Q: Two sequences to start with. The target is SMI1/KNR4 family protein SUKH-1 from Hymenobacter, perhaps only one domain of it: MIPSNNSLAASIMELRQFWQRQAIACPPADLAYVRQVAATNSVVLPPDFELLYSTVSGPPQLYPNYMDENGFSLLPVEALRTENKAVLVRTSHSAIQGQAAITEFVDYLHRSWVYGFIADADGSGYRIGIMPTKQVFKVLTTSLAEFLAWYVADADVLYDYEEPV
The starting binder, a minibinder of 90 residues: MVEKFGFSREARKLMREFMFLFYELYSELDKDKDKDKRNRERRKAIRELMREFQEVMRGSRGRMSNEDVMELVRKLLRKLKELLESFRRR

A model of the two together, with the target as the first chain:
Amino acid sequence: MIPSNNSLAASIMELRQFWQRQAIACPPADLAYVRQVAATNSVVLPPDFELLYSTVSGPPQLYPNYMDENGFSLLPVEALRTENKAVLVRTSHSAIQGQAAITEFVDYLHRSWVYGFIADADGSGYRIGIMPTKQVFKVLTTSLAEFLAWYVADADVLYDYEEPV
Amino acid sequence: MVEKFGFSREARKLMREFMFLFYELYSELDKDKDKDKRNRERRKAIRELMREFQEVMRGSRGRMSNEDVMELVRKLLRKLKELLESFRRR
Repeated sequence: MIPSNNSLAASIMELRQFWQRQAIACPPADLAYVRQVAATNSVVLPPDFELLYSTVSGPPQLYPNYMDENGFSLLPVEALRTENKAVLVRTSHSAIQGQAAITEFVDYLHRSWVYGFIADADGSGYRIGIMPTKQVFKVLTTSLAEFLAWYVADADVLYDYEEPV
Repeated sequence: MVEKFGFSREARKLMREFMFLFYELYSELDKDKDKDKRNRERRKAIRELMREFQEVMRGSRGRMSNEDVMELVRKLLRKLKELLESFRRR
């Protein structure tokens, strides 16, 4: 039940509280609506992201022209797009050039860079990464719960990326 | 450089300070369409500062110390504050 990067529901509640303390409205959305919008826009949305967006449907005034106190703007579900990109997918131990279907979902400092995810082909898992340029995807975690905890804490790991050679 | 791929909490604080001021000024100018010609020039000046800020963010990735990043952001923040004061004289 509770590793250090625990339940997604708990991390989403911390995120909601984080925005509420800033007087940022974060209304829920119907799961059916979230699924309909994702399908209409051809976005591959893993179940964990469906839970995120149905719980805190992306605060309506953050993206694209405002940000929360940590400098992030969660994109609302209506703004999500999955795009196939030729990118260097980098971890701490590997770098693989290839095509990846990337969905950007968090903006940092008004388009200075973004965070995105790559859904696994079977829809069961995903990788979340930082994109310091449009040609690089540095994997940060495979856990949305962990990513959201980092988001709220403004964790240093969110800023640990390298330029491709 | 100690944090080749990251920004210190102090650097991030300055970067956010710049961005909050940018959003405040840009939003105010965008709402005042009756002064469109003068506000267009003011918005252009602020956008140019935003472009410089983004170049610092991109250029600092693995190439600059956090102290160097903070120095550049302070310079940009001073320029943005000077623009604010220039707007207030009108």
What does the site look like?

A: It has three kinds of surface. Target loop residues Pro64 to Gly71 offer Tyr66 and Met67 beside exposed backbone. Tyr108, Leu109, His110, Ser112 and Trp113 form a largely greasy middle. Asp154, Asp156 and Glu163 supply negative charge, with Tyr159 and Tyr161 close by. The binder meets all this with a loop near its start and its first two helices. In the first helix, Arg12 and Arg16 reach the acids, while Met15, Met19, Phe20 and Tyr23 cover Leu109, His110 and the 64 to 71 loop. In the second, Met50, Phe53, Gln54, Met57 and Arg61 cover the middle and the far edge. The structures and the verdicts on binding are all computed, plausible perhaps, but not measured.

Q: Take the binder's loop first, with F5Y and G6N together. Phe5 only grazes the target's Tyr159, Asp160 and Tyr161, and Gly6 only grazes Tyr159. What happens?

A: The calculation sees no real difference, so the incumbent stays. Tyr5 still makes only slight contact, now with Asp160. Asn6 does more: it hydrogen-bonds to the backbone of target Tyr159 through both its own backbone and its side chain, and it rests against Tyr161. Those added contacts bring no predicted gain, and the contacts alone don't say why.

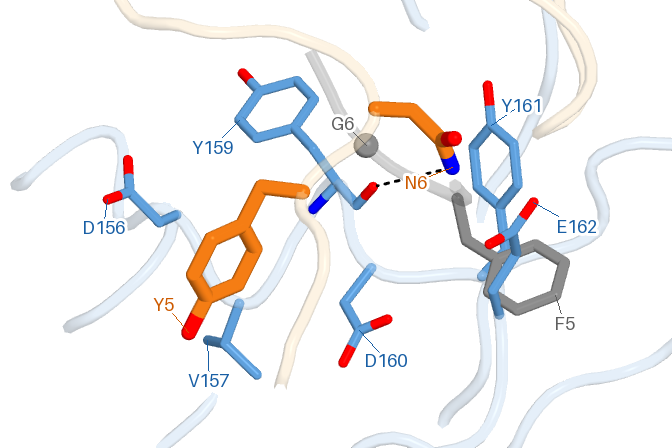
Binder swaps F5Y and G6N near target residues Tyr159, Asp160 and Tyr161, with the old side chains in gray, the new ones in orange and the target in blue. These views use one predicted model apiece and draw its polar contacts as dashes; a bond that most other predictions lack is treated as absent in the text.

Q: Now two arginines in the first helix, R12H and R16K. Arg12 forms salt bridges with target Asp154 and Asp156, hydrogen-bonds to the backbone of Asp154 and lies against Tyr159. Arg16 pairs with Asp154, hydrogen-bonds to the backbone of Glu69 and covers Met67, Asn70 and Gly71. How does this design do?

A: It is disfavored by the calculation, and the incumbent holds. His12 turns to the aromatic residues Tyr108, Trp113, Tyr159 and Tyr161 and loses both salt bridges. Lys16 keeps its pairing with Asp154 but gives up Glu69, Met67 and Gly71. The likely cost is weaker charge pairing with the acids, though the two swaps can't be separated.

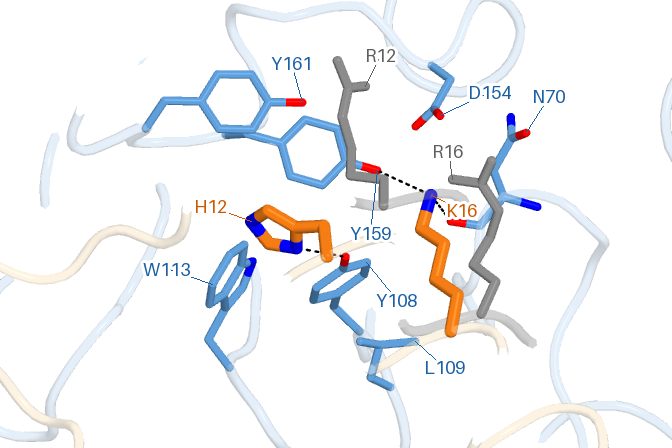
Binder swaps R12H and R16K near target residues Asn70, Tyr108, Asp154 and Tyr159.

Q: Next, F5T in the loop with Y23R in the first helix. Phe5 is the light contact from before. Tyr23 packs against target Asn65, Tyr66, Met67 and His110, and hydrogen-bonds to His110. Does this pair help?

A: No, the calculation disfavors it, so neither swap is kept. Arg23 gains a hydrogen bond to the backbone of Asn65 but loses Tyr66, Met67 and the hydrogen bond to His110. Thr5 rests on Glu162. Losing an aromatic ring from a partly greasy pocket is a plausible cause, though Thr5 may contribute.

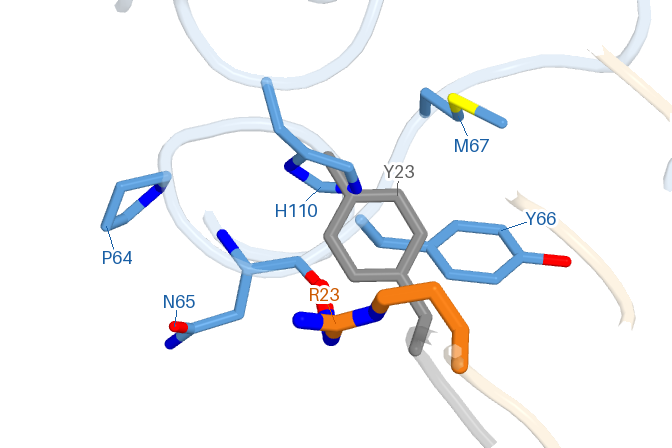
Binder swap Y23R near target residues Asn65, Tyr66, Met67 and His110.

Q: What about F7K with M57Y? Phe7, in the loop, packs on target Trp113. Met57, in the second helix, sits against Ser112.

A: This design is strongly disfavored, and the incumbent is unchanged. Lys7 leaves Trp113 for Tyr159 and a salt bridge with Asp160, while Tyr57 still sits against Ser112. Putting a charge where a greasy side chain met Trp113 may be the larger problem, but the pairing leaves the share of each swap open.

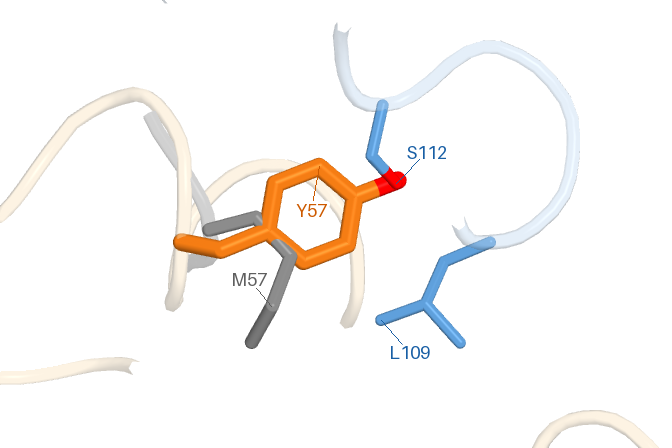
Binder swap M57Y near target residues Leu109 and Ser112.

Q: Phe7 can also be made larger. Suppose F7W comes with F5Y, starting from the same Trp113 contact and the same light touch at position 5.

A: The verdict is neutral, and the incumbent stays. Trp7 keeps Trp113 and adds Leu109, while Tyr5 still only skims Tyr159 and Asp160. It seems a larger aromatic is tolerated at position 7, without the extra contact earning anything in the prediction.

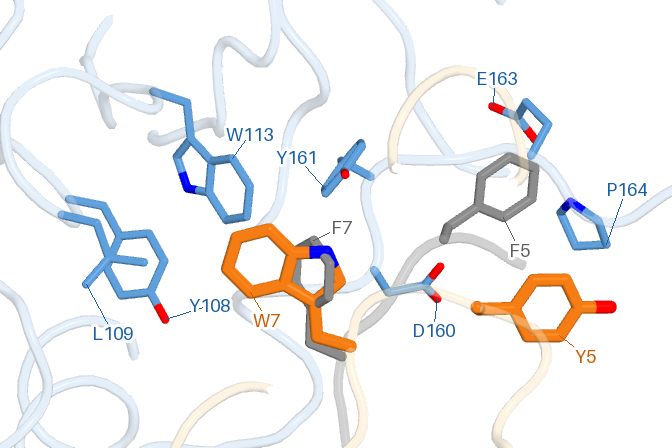
Binder swaps F5Y and F7W near target residues Leu109, Trp113 and Asp160.

Q: Then R12T with Q54M. Arg12 has its salt bridges to target Asp154 and Asp156. Gln54, in the second helix, hydrogen-bonds to the backbone of His110. Can the binder spare them?

A: The calculation says not: the pair is strongly disfavored and set aside. The model settles on no trustworthy placement for this design, so there are no new contacts to read. Threonine has no charge to offer the acids, and methionine can't replace glutamine's side-chain hydrogen bond. Either loss could matter.

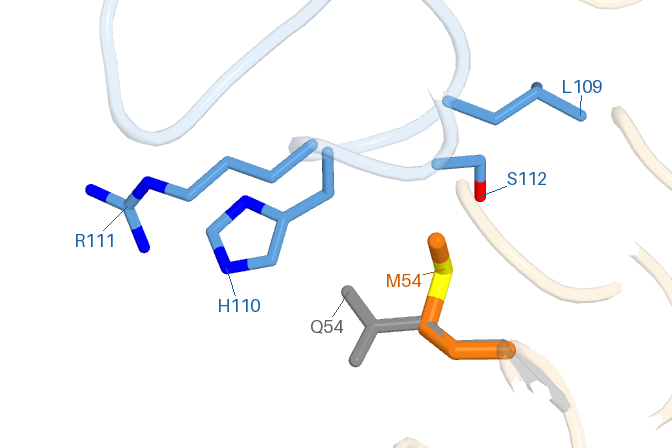
Binder swap Q54M near target residues His110, Arg111 and Ser112, with the variant laid onto the earlier design's pose.

Q: Now two methionines in the first helix, M15L and M19I. Met15 packs on target Leu109, and Met19 covers Met67, Leu109 and His110. Each would become a branched greasy residue.

A: This design is favored by the calculation and becomes the new incumbent, so Leu15 and Ile19 carry forward. Both keep the same target neighbors as the methionines. Elsewhere, the binder's Gln54 gains a hydrogen bond to Ser112, and Met57 reaches Leu109. One possible reason is that these stiffer side chains lose less freedom on binding, but the credit belongs to the pair.

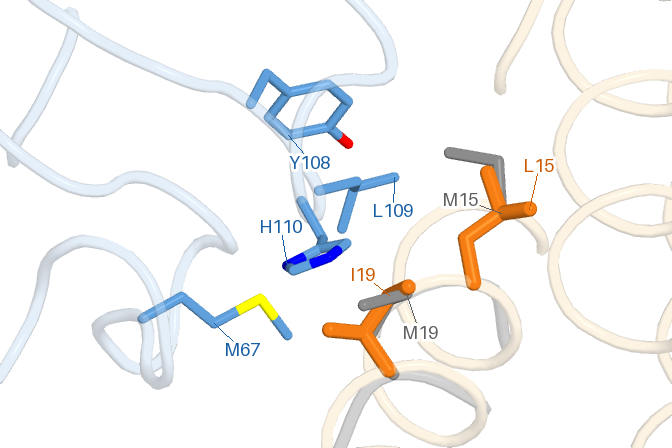
Binder swaps M15L and M19I near target residues Met67, Leu109 and His110.

Q: On that new incumbent, try F20L with Q54M. Phe20 packs on target Tyr66, Met67 and Glu69. Gln54 now hydrogen-bonds to both the His110 backbone and Ser112.

A: It is strongly disfavored, and the incumbent stands. Leu20 keeps only Tyr66, and Met54 has just a faint touch on Arg111 and Ser112. The binder's Arg12 also loses its hydrogen bond to the Asp154 backbone, and Arg16 its salt bridge with Asp154. The smaller side chain at 20 and the missing polar group at 54 are both plausible culprits.

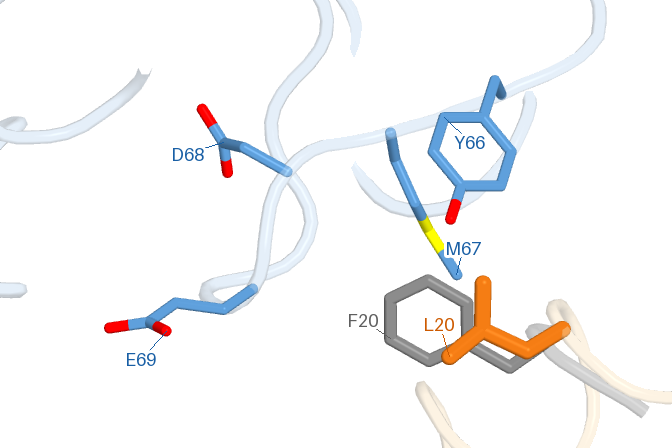
Binder swap F20L near target residues Tyr66, Met67 and Glu69.

Q: Back to Tyr23, this time as Y23V, together with K4G in the loop. Tyr23 has the same neighbors as before, including its hydrogen bond to target His110, and Lys4 only skims Asp160.

A: The pair is disfavored and goes no further. Val23 holds on to Tyr66 alone, and Gly4 has no lasting contact. Ser27 of the binder picks up a hydrogen bond to Tyr66, but Gln54 loses its own to the His110 backbone. Valine is smaller and has no polar group, which probably accounts for much of the loss at 23.

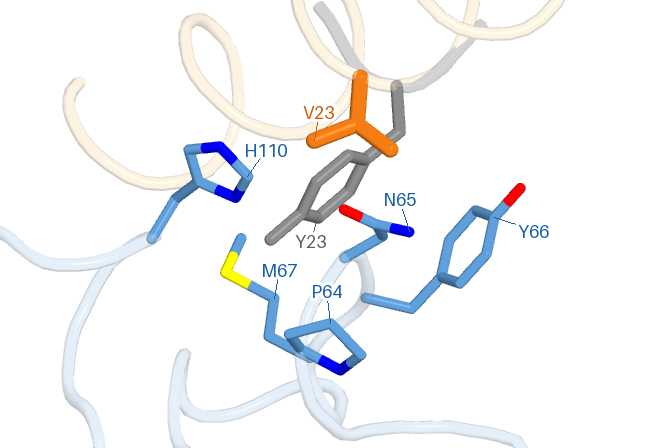
Binder swap Y23V near target residues Asn65, Tyr66, Met67 and His110.

Q: How about trimming two phenylalanines in the first helix, F20V and F22S? Phe20 covers target Tyr66, Met67 and Glu69, while Phe22 packs on His110.

A: That is strongly disfavored, and both phenylalanines remain. Neither Val20 nor Ser22 keeps a steady contact with the target. Ile19 also loses Leu109 and His110, so the damage spreads to a neighbor. The simplest inference is lost greasy surface, with no way to divide the blame.

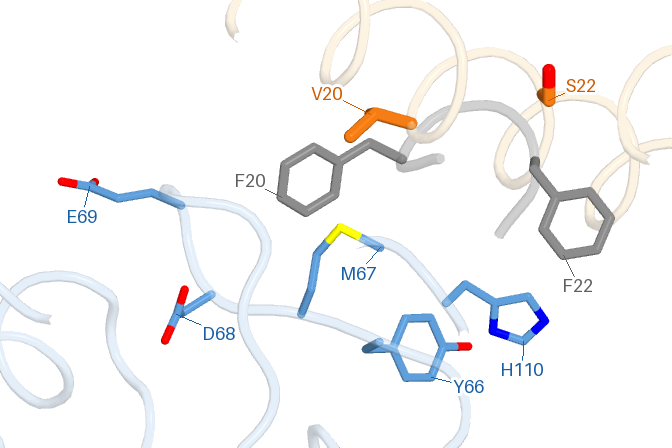
Binder swaps F20V and F22S near target residues Tyr66, Met67, Glu69 and His110.

Q: Suppose Arg12 keeps its positive charge, as R12K, alongside S60E in the second helix. Arg12 makes its usual contacts with target Asp154, Asp156 and Tyr159. Ser60 hydrogen-bonds to Tyr161 through its own backbone.

A: The calculation disfavors this too, so Arg12 and Ser60 stay. Lys12 still pairs with Asp154 and touches Tyr159, but it loses Asp156 and the hydrogen bond to the Asp154 backbone. Glu60 has no steady contact. Lysine offers fewer hydrogen-bonding groups than arginine, which may explain part of the result. The added negative charge at 60 could also hurt near an acidic site.

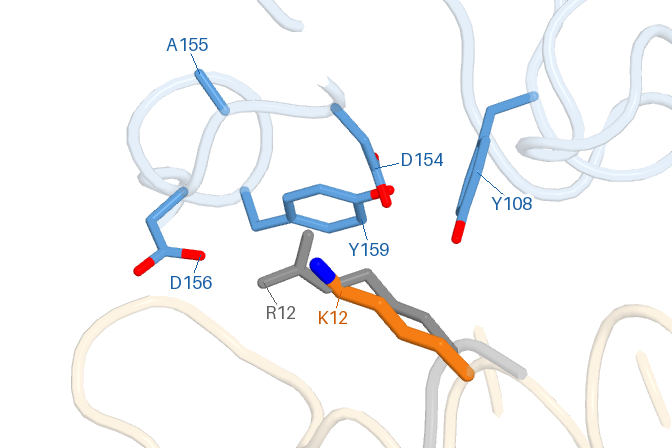
Binder swap R12K near target residues Asp154, Asp156 and Tyr159.

Q: Next is R16P with M57L. Arg16 sits within the first helix, bound to target Asp154 and the Glu69 backbone. Met57 now packs on Tyr108, Leu109, Ser112 and Trp113.

A: Strongly disfavored, with no reliable placement to describe, so the incumbent is untouched. Proline tends to break a helix and carries no charge, so it is the likelier cause. That leaves M57L essentially untested.

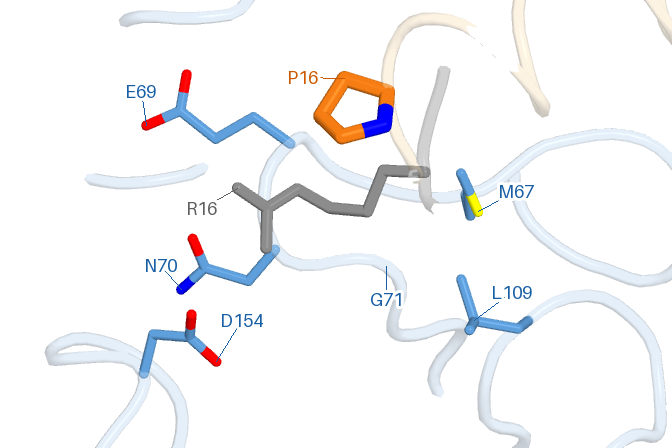
Binder swap R16P near target residues Glu69, Asn70, Gly71 and Asp154, with the variant laid onto the earlier design's pose.

Q: And R16K with Y23H? Arg16 has its salt bridge to target Asp154 and its hold on the 67 to 71 loop, and Tyr23 has its packing and its hydrogen bond to His110.

A: The calculation comes down strongly against it, and both original residues remain. Again the model finds no dependable pose, so contacts can't explain the result. Histidine keeps an aromatic ring, but a smaller one than tyrosine's, and lysine offers fewer hydrogen-bonding groups than arginine. Which swap matters more is unknown.

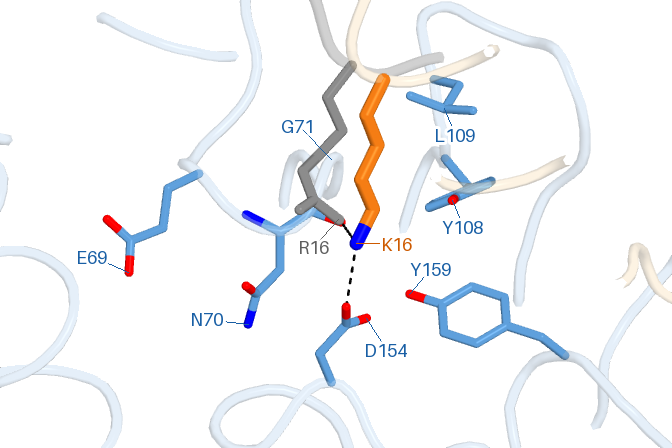
Binder swap R16K near target residues Glu69, Asn70, Gly71 and Asp154.

Q: Try I19M, returning position 19 to methionine, with F20R beside it. Ile19 covers target Met67, Leu109 and His110. Phe20 has its packing on Tyr66, Met67 and Glu69.

A: This design is disfavored, and Ile19 and Phe20 stay. Met19 touches the same three residues as Ile19. Arg20 trades all its packing for one hydrogen bond to the Glu69 backbone, while the binder's Lys4 gains a salt bridge with Glu162. The lost greasy contact at 20 looks the likelier cost, though I19M may add to it.

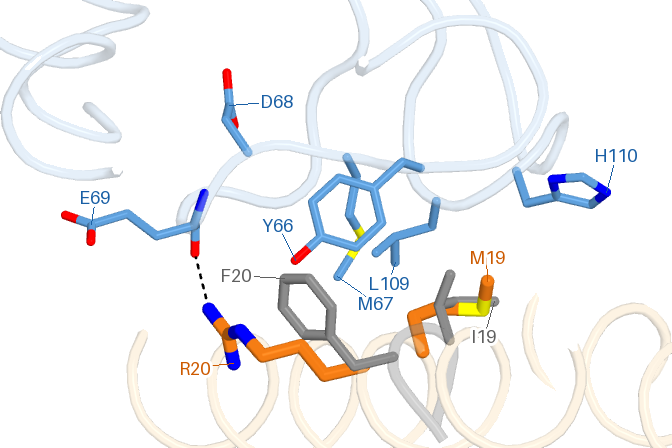
Binder swaps I19M and F20R near target residues Tyr66, Met67, Glu69 and Leu109.

Q: What if both positions get larger aromatics, L15F and F20W? Leu15 packs on target Leu109, and Phe20 on Tyr66, Met67 and Glu69.

A: The calculation is indifferent, so the incumbent is kept. Phe15 still meets Leu109, and Trp20 keeps Tyr66 and Met67 but not Glu69. In the second helix, Gln54 loses its hydrogen bond to Ser112, while Arg58 gains hydrogen bonds to the backbone of Arg111 and Ser112. Both sites appear to accept a larger ring, perhaps because they stay greasy.

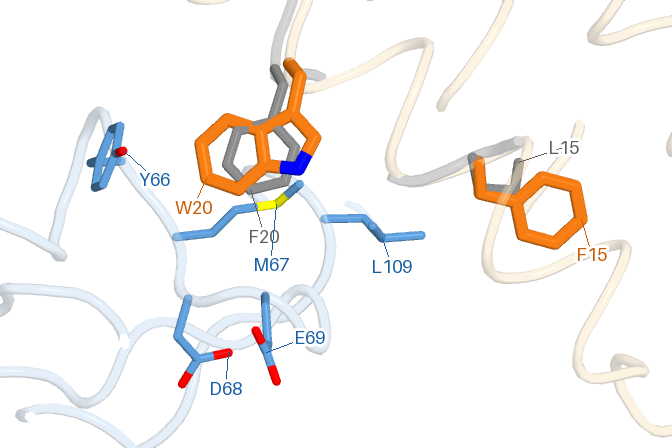
Binder swaps L15F and F20W near target residues Tyr66, Met67 and Leu109.

Q: Now F7L with Q54Y. Phe7 packs on target Trp113 and Tyr159. Gln54 hydrogen-bonds to the His110 backbone and to Ser112, and also packs on Ser112.

A: This one is favored, and Leu7 and Tyr54 join the incumbent. Leu7 keeps Trp113 and Tyr159 and adds Tyr108. Tyr54 keeps the hydrogen bond to the His110 backbone but gives up Ser112. Phe53 gains Leu109, while Met50 loses His110. A greasy residue at 7 and a polar group at 54 are both preserved, which fits the result, but the gain can't be assigned to either swap.

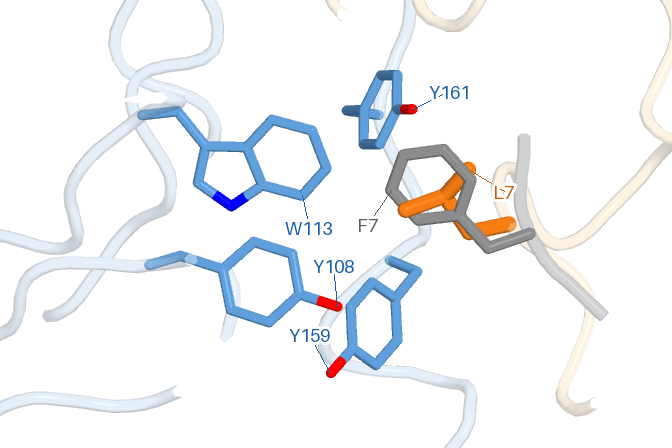
Binder swap F7L near target residues Tyr108, Trp113 and Tyr159.

Q: So which design is the overall best?

A: That last one, which carries M15L, M19I, F7L and Q54Y. The calculation strongly favors it over the starting binder, and its predicted interface is confident. Its sequence: MVEKFGLSREARKLLREFIFLFYELYSELDKDKDKDKRNRERRKAIRELMREFYEVMRGSRGRMSNEDVMELVRKLLRKLKELLESFRRR

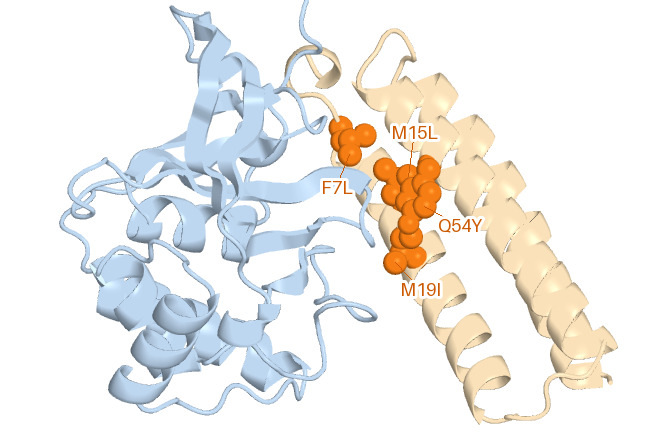
The whole final complex, with the target in pale blue, the binder in pale orange and the side chains that differ from the start as orange spheres.

Q: What does this target want from a binder, then?

A: The predictions favor arginine at binder positions 12 and 16, facing target Asp154, with Arg12 also reaching Asp156. Histidine, threonine and lysine at 12 all come out behind, as do lysine and proline at 16, always with a second swap present. Positive charge alone doesn't seem to be enough.

Positions 15 and 19 want greasy side chains against Leu109, with Ile19 also covering Met67 and His110. Leucine and isoleucine are favored there as a pair. Position 20 wants a large aromatic for Tyr66 and Met67: tryptophan holds level, while designs with leucine, valine or arginine lose. Tyrosine is the best choice seen at 23, where arginine, valine and histidine all sit in disfavored designs.

Position 7 suits a greasy residue against Trp113, and a lysine there is best avoided. At 54, a side chain that can hydrogen-bond to the His110 backbone looks valuable, since both designs with methionine fall far behind. Position 5 matters less, as tyrosine there changes little. Because every design pairs two swaps, these are leanings, and single swaps would be the way to separate them.